The target is heat shock 70 kDa protein 12A-like protein from Percomorphaceae, possibly a single domain of it.

Target sequence: MGDSYIIAIDFGTAYSGYAFSMTPKEKQIEPFLKRWGKELGLDTPKTPTCILFNEEEEFLKFGYEAKTTYTNMRGEAAREHYFFEAFKMALYGTTLNRDVMIKAANGKSMKALKIFTEALRYLKEDALETISAKTGRKFIASDFTWVLTVPAIWDPSAKQFMREAATQAVL

Starting nanobody, numbered sequentially along the chain: EVQLVESGGGLVQAGGSLRLSCAASGSISNAEEIGWYRQAPGKQRVVVASILLKRIYIYSNSVKGRFTISRDNAKNTVYLQMNSLKPEDTAVYYCWLELTPTLEYWGQGTQVTVSS

A model of the two together, with the target as the first chain:
Amino acid sequence: MGDSYIIAIDFGTAYSGYAFSMTPKEKQIEPFLKRWGKELGLDTPKTPTCILFNEEEEFLKFGYEAKTTYTNMRGEAAREHYFFEAFKMALYGTTLNRDVMIKAANGKSMKALKIFTEALRYLKEDALETISAKTGRKFIASDFTWVLTVPAIWDPSAKQFMREAATQAVL
Amino acid sequence: EVQLVESGGGLVQAGGSLRLSCAASGSISNAEEIGWYRQAPGKQRVVVASILLKRIYIYSNSVKGRFTISRDNAKNTVYLQMNSLKPEDTAVYYCWLELTPTLEYWGQGTQVTVSS
Repeated sequence: MGDSYIIAIDFGTAYSGYAFSMTPKEKQIEPFLKRWGKELGLDTPKTPTCILFNEEEEFLKFGYEAKTTYTNMRGEAAREHYFFEAFKMALYGTTLNRDVMIKAANGKSMKALKIFTEALRYLKEDALETISAKTGRKFIASDFTWVLTVPAIWDPSAKQFMREAATQAVL
Repeated sequence: EVQLVESGGGLVQAGGSLRLSCAASGSISNAEEIGWYRQAPGKQRVVVASILLKRIYIYSNSVKGRFTISRDNAKNTVYLQMNSLKPEDTAVYYCWLELTPTLEYWGQGTQVTVSS
């Protein structure tokens, strides 16, 4: 048995999170479950599946921070930003491909593939930074085995969609 | 040309376990993705579990925590360990291999039947 460096991402419909386990050689280390929301006085095992983009469709924030930032926006700012929550539900029953669009709270649409890619990238980068802070070491995605889940009703196109998103996020 | 042969299916009572094997006729070490799909009667074929780029393990949320996919490159074999089986797991299970995005192979399938 070699080293076991595993990150499990729970990319859920309403809430998302991750846990990791590092088992260098002959020692088992207890899994670490990332906790969220401390800046809001919370301590939850997952953060809302929410994502915020600016008017140029560039990623800004995910989770609690995305929701808080968006709900504090007023007027033109709110109409110009793309905010998505629970966006995986929009894709149930849809044949997924590179061209599927999801409607943001402002009524404008973005490609689902980009939204999913940026969500996975955020979770990956947060995990790598958290692990680095706890261990004092630098890691890249390829140092880990990743575990992802997909909805049970997704057909081969949905699985291929998630494969492409994970690849673009450089997991 | 790669041929995939599944084995290990059968009849089992709910709560039981089965281990499926898929033997490949050629090397699987460079496959971009390898895994298992299943098809219940009257339903479309859906993903159960797969290994992408040797390091990304993908599971249907209906099987996470109960099923484990693994591979043995030296034996050109992929496995599916199925624990805590439920009647809803009844299906034909297909091994699937993708060497490139446009070159894939399917097994003929093995029946798994979970009785209540």

All complexes described here are models, and every binding outcome is a prediction drawn from them rather than a measurement.

## Variant 1: Arg55→Ala

The binder's Arg55, in CDR2, pairs backbone to backbone with target Trp146 and hydrogen-bonds to the backbone of target Leu171. The predicted outcome of Arg55→Ala is a large loss of binding. No reliable docking arrangement emerges. Alanine can still make backbone bonds, so the long arginine side chain probably contributes something of its own.

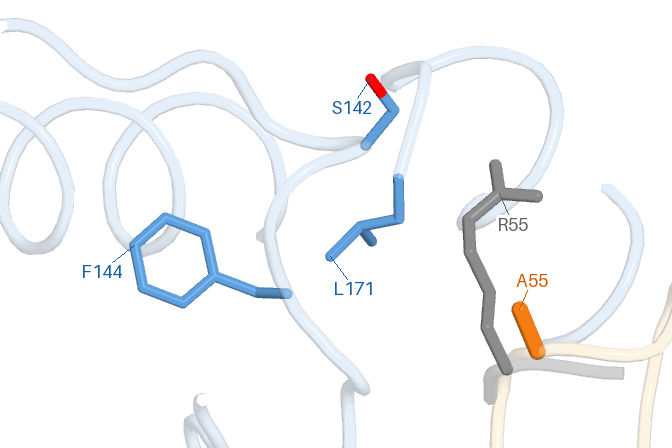
Arg55→Ala near target Ser142, Phe144 and Leu171, with the old side chain gray, the new one orange and target residues blue. Only one of the repeated predictions is pictured each time, with dashes for its possible hydrogen bonds; a bond that most other predictions lack is treated as absent in the text.

## Variant 2: Trp96→Asp

In CDR3, the binder's Trp96 lies against target Lys159. Relative to the starting design, Trp96→Asp makes a much better predicted binder. Asp96 forms a salt bridge with Lys159, suggesting that this lysine is better served by an opposite charge than by an aromatic surface. The edit is carried forward.

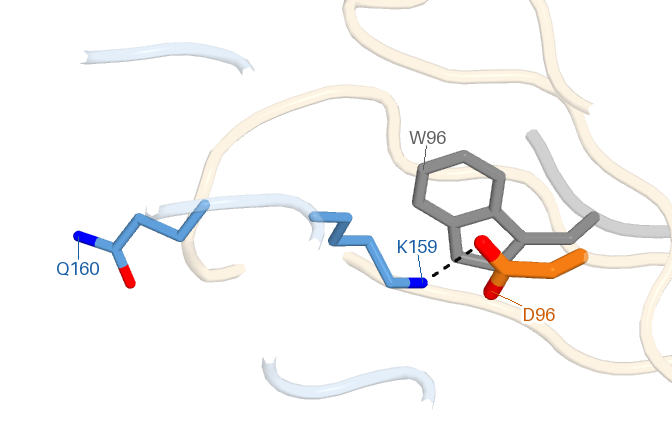
Trp96→Asp beside target Lys159 and Gln160.

## Variant 3: Tyr57→Thr

The binder's Tyr57 covers Thr145 and Val147 of a target strand, while its backbone bonds to Trp146 and Leu148 of that strand. With Tyr57→Thr, the binder is expected to bind far less tightly than the best design so far. Threonine keeps the backbone bonds and the Val147 contact but loses Thr145, and framework packing against target Ile153 and Pro156 also disappears. The side chain is probably too short to cover the strand.

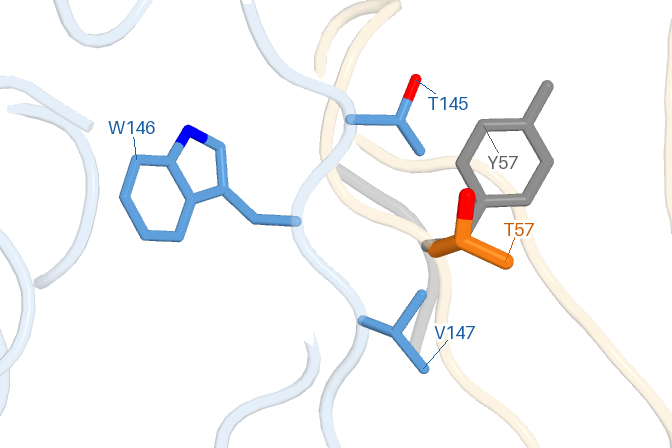
Tyr57→Thr over target Thr145, Trp146 and Val147.

## Variant 4: Glu32→Gln, Tyr57→Leu, Asp96→Trp

The binder's Glu32, in CDR1, and Asp96 form salt bridges with target Arg163 and Lys159, respectively, while Tyr57 covers the strand. With all three edits in place, predicted binding falls. Leu57 preserves the tyrosine's contacts, but Gln32 and Trp96 only graze the basic residues. Losing the two salt bridges is a plausible cause, consistent with variant 2, although the edits cannot be separated here.

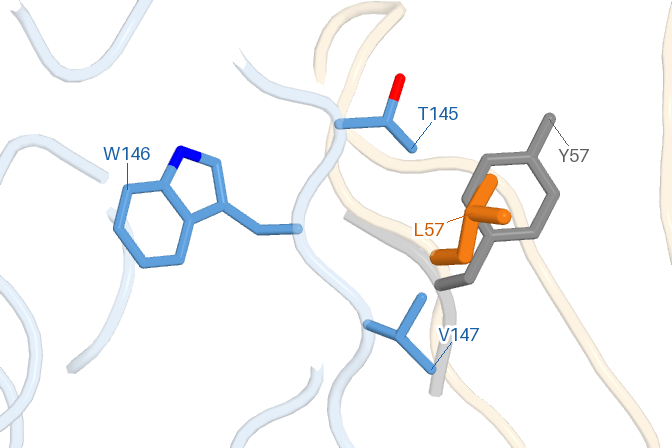
Tyr57→Leu over target Thr145, Trp146 and Val147.

## Variant 5: Ile58→Met

The binder's Ile58, in CDR2, rests on target Leu148 and Val150. Checked computationally, Ile58→Met looks like an upgrade. Met58 keeps Val150 and trades Leu148 for Met162 in the target helix. A longer, unbranched side chain may fit better between strand and helix. This edit joins Asp96 in the best design so far.

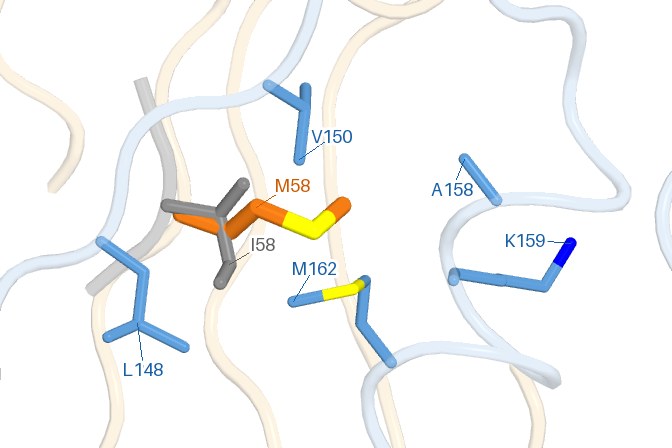
Ile58→Met among target Leu148, Val150, Ala158, Lys159 and Met162.

## Variant 6: Leu52→Phe, Tyr57→Phe, Tyr59→Phe

The binder's Leu52, in CDR2, nestles against target Lys159, Met162 and Arg163. Tyr57 lies along the strand, as does Tyr59, which touches target Val147 and pairs with the backbone of Leu148 and Val150. The predicted outcome of these edits is a large loss of binding. Phe57 and Phe59 retain the tyrosines' contacts, whereas Phe52 keeps only Arg163. Suspicion falls on position 52, though this variant alone cannot settle it.

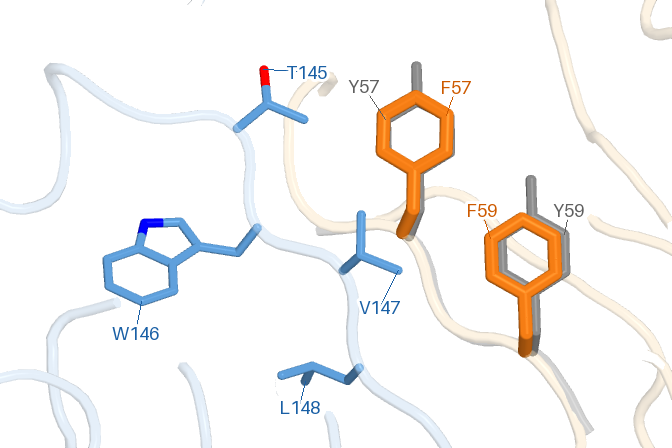
Tyr57→Phe and Tyr59→Phe along target Thr145, Trp146, Val147 and Leu148.

## Variant 7: Leu53→Val, Tyr59→Leu, Asp96→Tyr

The binder's Leu53 touches target Arg163, Tyr59 pairs with the strand, and Asp96 bridges to target Lys159. Relative to the best design so far, these edits make a much poorer predicted binder. The model finds no dependable complex, so there are no new contacts to inspect. Removing the charge at 96 may contribute, but any of the edits could be involved.

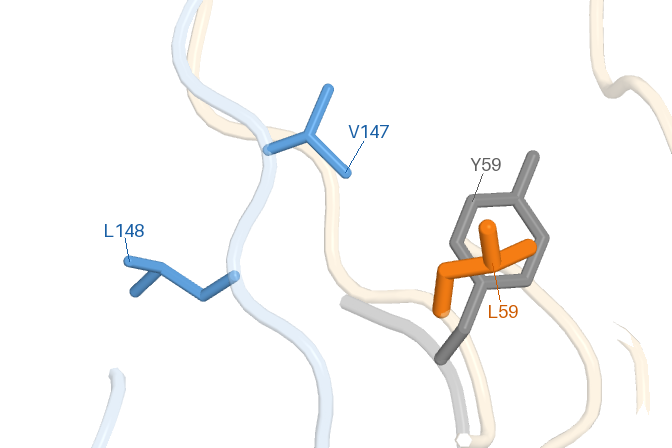
Tyr59→Leu near target Val147 and Leu148.

## Variant 8: Leu52→Phe

Here the binder's Leu52, which contacts Lys159, Met162 and Arg163 on the target helix, changes alone. With Leu52→Phe, the binder is expected to bind far less tightly. Phe52 again touches only Arg163, and binder Val47 loses its backbone bond to target Trp154. The rigid ring seems to fit the helix poorly, which would be enough to account for variant 6.

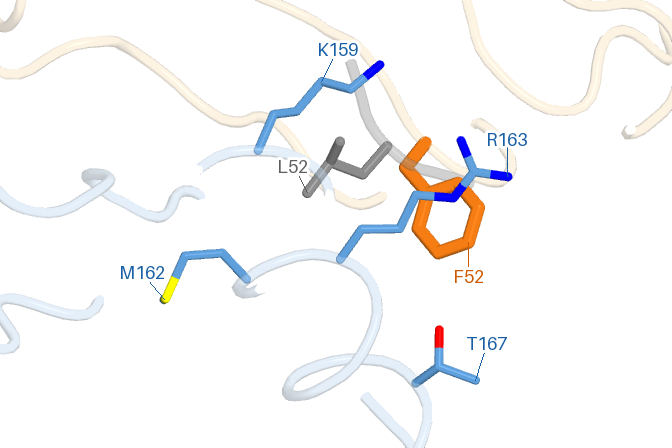
Leu52→Phe beside target Lys159, Met162, Arg163 and Thr167.

## Variant 9: Ser50→Gly

The binder's Ser50, in CDR2, makes no lasting contact with the target. With Ser50→Gly in place, predicted binding falls sharply, and no convincing complex forms. Direct contacts do not explain this. Glycine may loosen the backbone that positions the rest of CDR2.

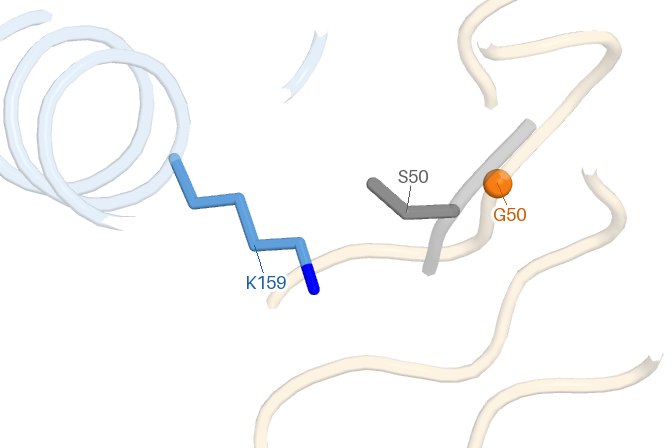
Ser50→Gly near target Lys159.

## Variant 10: Arg55→Asp, Tyr57→Phe, Tyr59→Asp

The binder's Arg55, Tyr57 and Tyr59 together bond to the backbone of target Trp146, Leu148 and Val150. Checked computationally, the triple edit looks like a major downgrade. The binder docks differently, and none of the new residues holds on to the target. Aspartate is a poor strand former, so introducing two may undermine the pairing.

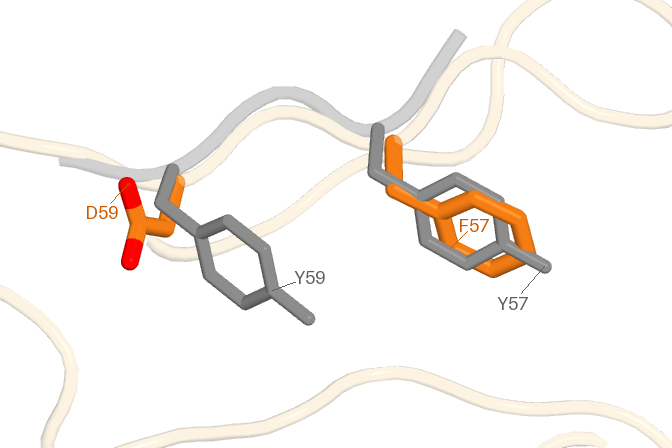
Tyr57→Phe and Tyr59→Asp, with the old binder laid onto the new pose and no target residue close enough to draw.

## Variant 11: Leu52→Trp

The binder's Leu52 sits against target Lys159, Met162 and Arg163. The predicted outcome of Leu52→Trp is a large loss of binding. Trp52 keeps those partners and adds target Leu148, Trp154 and Ala166, but binder Glu32 and Leu53 lose their hold on Arg163. As with phenylalanine, a bulky ring appears to disturb the surrounding fit, and extra contacts do not compensate.

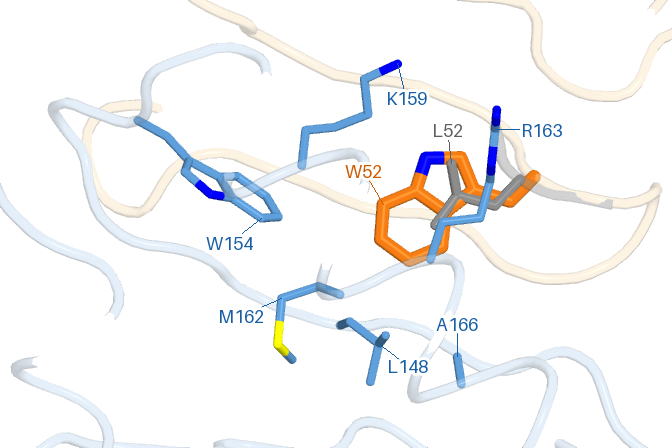
Leu52→Trp among target Leu148, Trp154, Lys159, Met162, Arg163 and Ala166.

## Variant 12: Leu53→Gly, Ile56→Phe, Met58→Ile

The binder's Leu53 touches target Arg163, Ile56 touches Leu148, and Met58 touches Val150 and Met162. Relative to the best design so far, these edits make a much poorer predicted binder. Gly53 loses contact, Phe56 spreads over target Trp146, Leu148, Met162, Ala166 and Leu171, and Ile58 keeps the methionine's partners. Reversing variant 5 probably costs something, and crowding at 56 or flexibility at 53 may add to it.

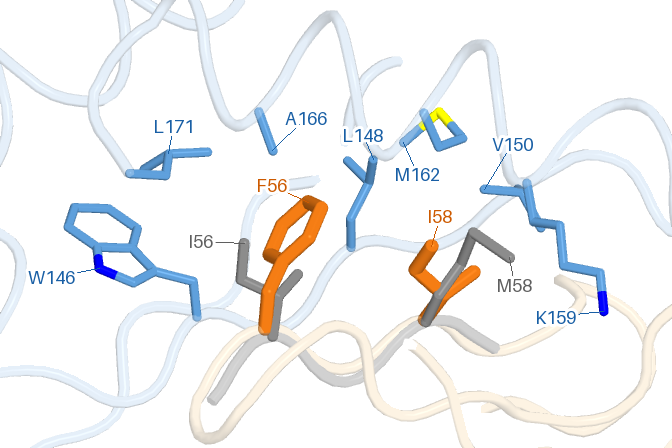
Ile56→Phe and Met58→Ile among target Trp146, Leu148, Val150, Lys159, Met162, Ala166 and Leu171.

## Variant 13: Tyr57→Met

The binder's Tyr57 spans target Thr145 and Val147. With Tyr57→Met, the binder is expected to bind about as tightly. Methionine preserves both contacts and the backbone pairing, so reach seems to matter more here than aromaticity. The best design so far keeps its tyrosine.

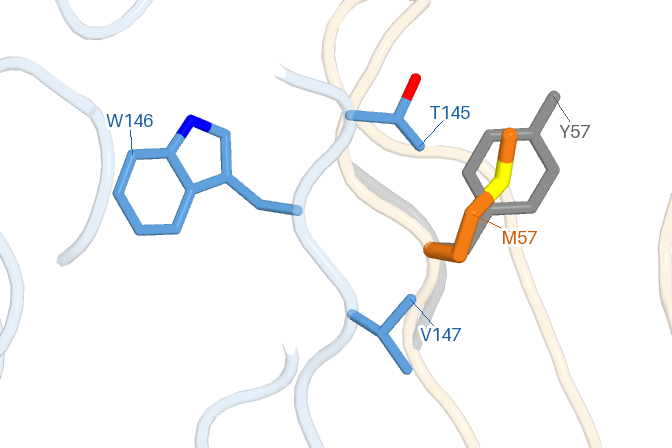
Tyr57→Met over target Thr145, Trp146 and Val147.

## Variant 14: Lys54→Pro, Tyr59→Ile, Glu104→Asp

The binder's Lys54, in CDR2, has no persistent target partner. Tyr59 pairs with the strand and touches target Val147, and Glu104, in CDR3, forms a salt bridge with target Lys159. With these edits in place, predicted binding rises. Pro54 stays off the target, Ile59 keeps the backbone bonds without touching Val147, and Asp104 keeps the salt bridge. Binder Gln44 gains a hydrogen bond to the backbone of target Ile153, while Glu32 loses its salt bridge to Arg163.

Proline may stiffen the CDR2 turn, and isoleucine favors strands, but no single edit can be credited. All three are carried forward.

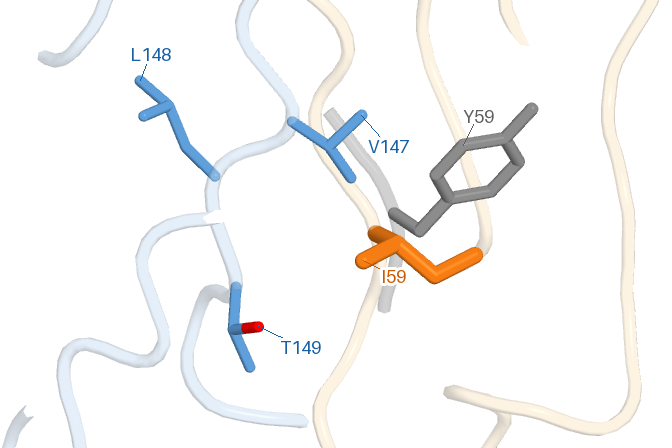
Tyr59→Ile near target Val147, Leu148 and Thr149.

## Variant 15: Met58→Val

The binder's Met58 now contacts target Val150, Lys159 and Met162. Checked computationally, Met58→Val looks like a downgrade. Valine touches only Val150, apparently too short to reach the helix, so methionine stays.

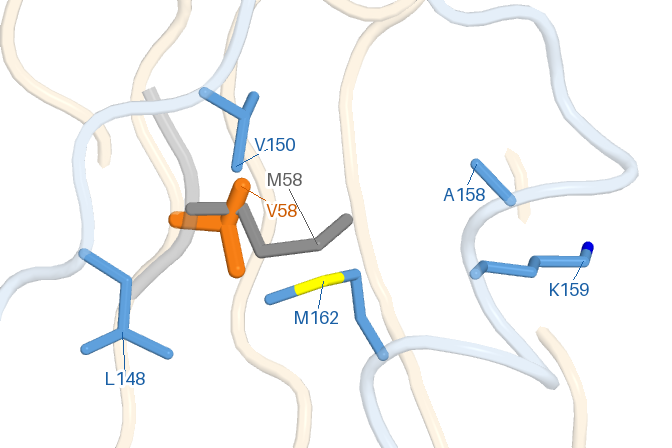
Met58→Val among target Leu148, Val150, Ala158, Lys159 and Met162.

## What the predictions favor

The best design overall is variant 14, which carries Lys54→Pro, Ile58→Met, Tyr59→Ile, Trp96→Asp and Glu104→Asp and is predicted to bind far better than the starting nanobody.

Final sequence: EVQLVESGGGLVQAGGSLRLSCAASGSISNAEEIGWYRQAPGKQRVVVASILLPRIYMISNSVKGRFTISRDNAKNTVYLQMNSLKPEDTAVYYCDLELTPTLDYWGQGTQVTVSS

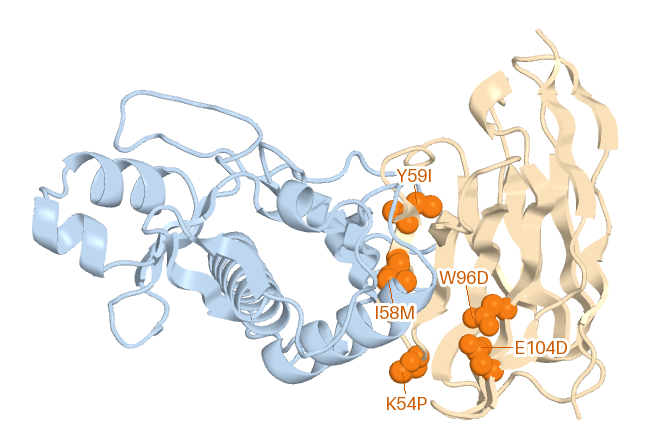
The final complex, with the target pale blue, the binder pale orange and side chains that differ from the start as orange spheres.

The predictions favor a binder whose CDR2 pairs with the target strand from Trp146 to Val150, while framework residues meet target Ile153, Trp154 and Pro156. On the binder, position 57 needs enough length to cover target Thr145 and Val147, as tyrosine or methionine provides. Position 58 prefers methionine's flexible reach to the helix, position 52 suits leucine, and position 59 need not be aromatic. The target's Lys159 and Arg163 call for acidic partners, supplied by binder Glu33, Asp96, Glu98 and Asp104, with the clearest evidence at 96.

The models argue against aromatic rings at binder positions 52 and 96, short branched side chains at 57 and 58, and trimming Arg55 to alanine or Ser50 to glycine.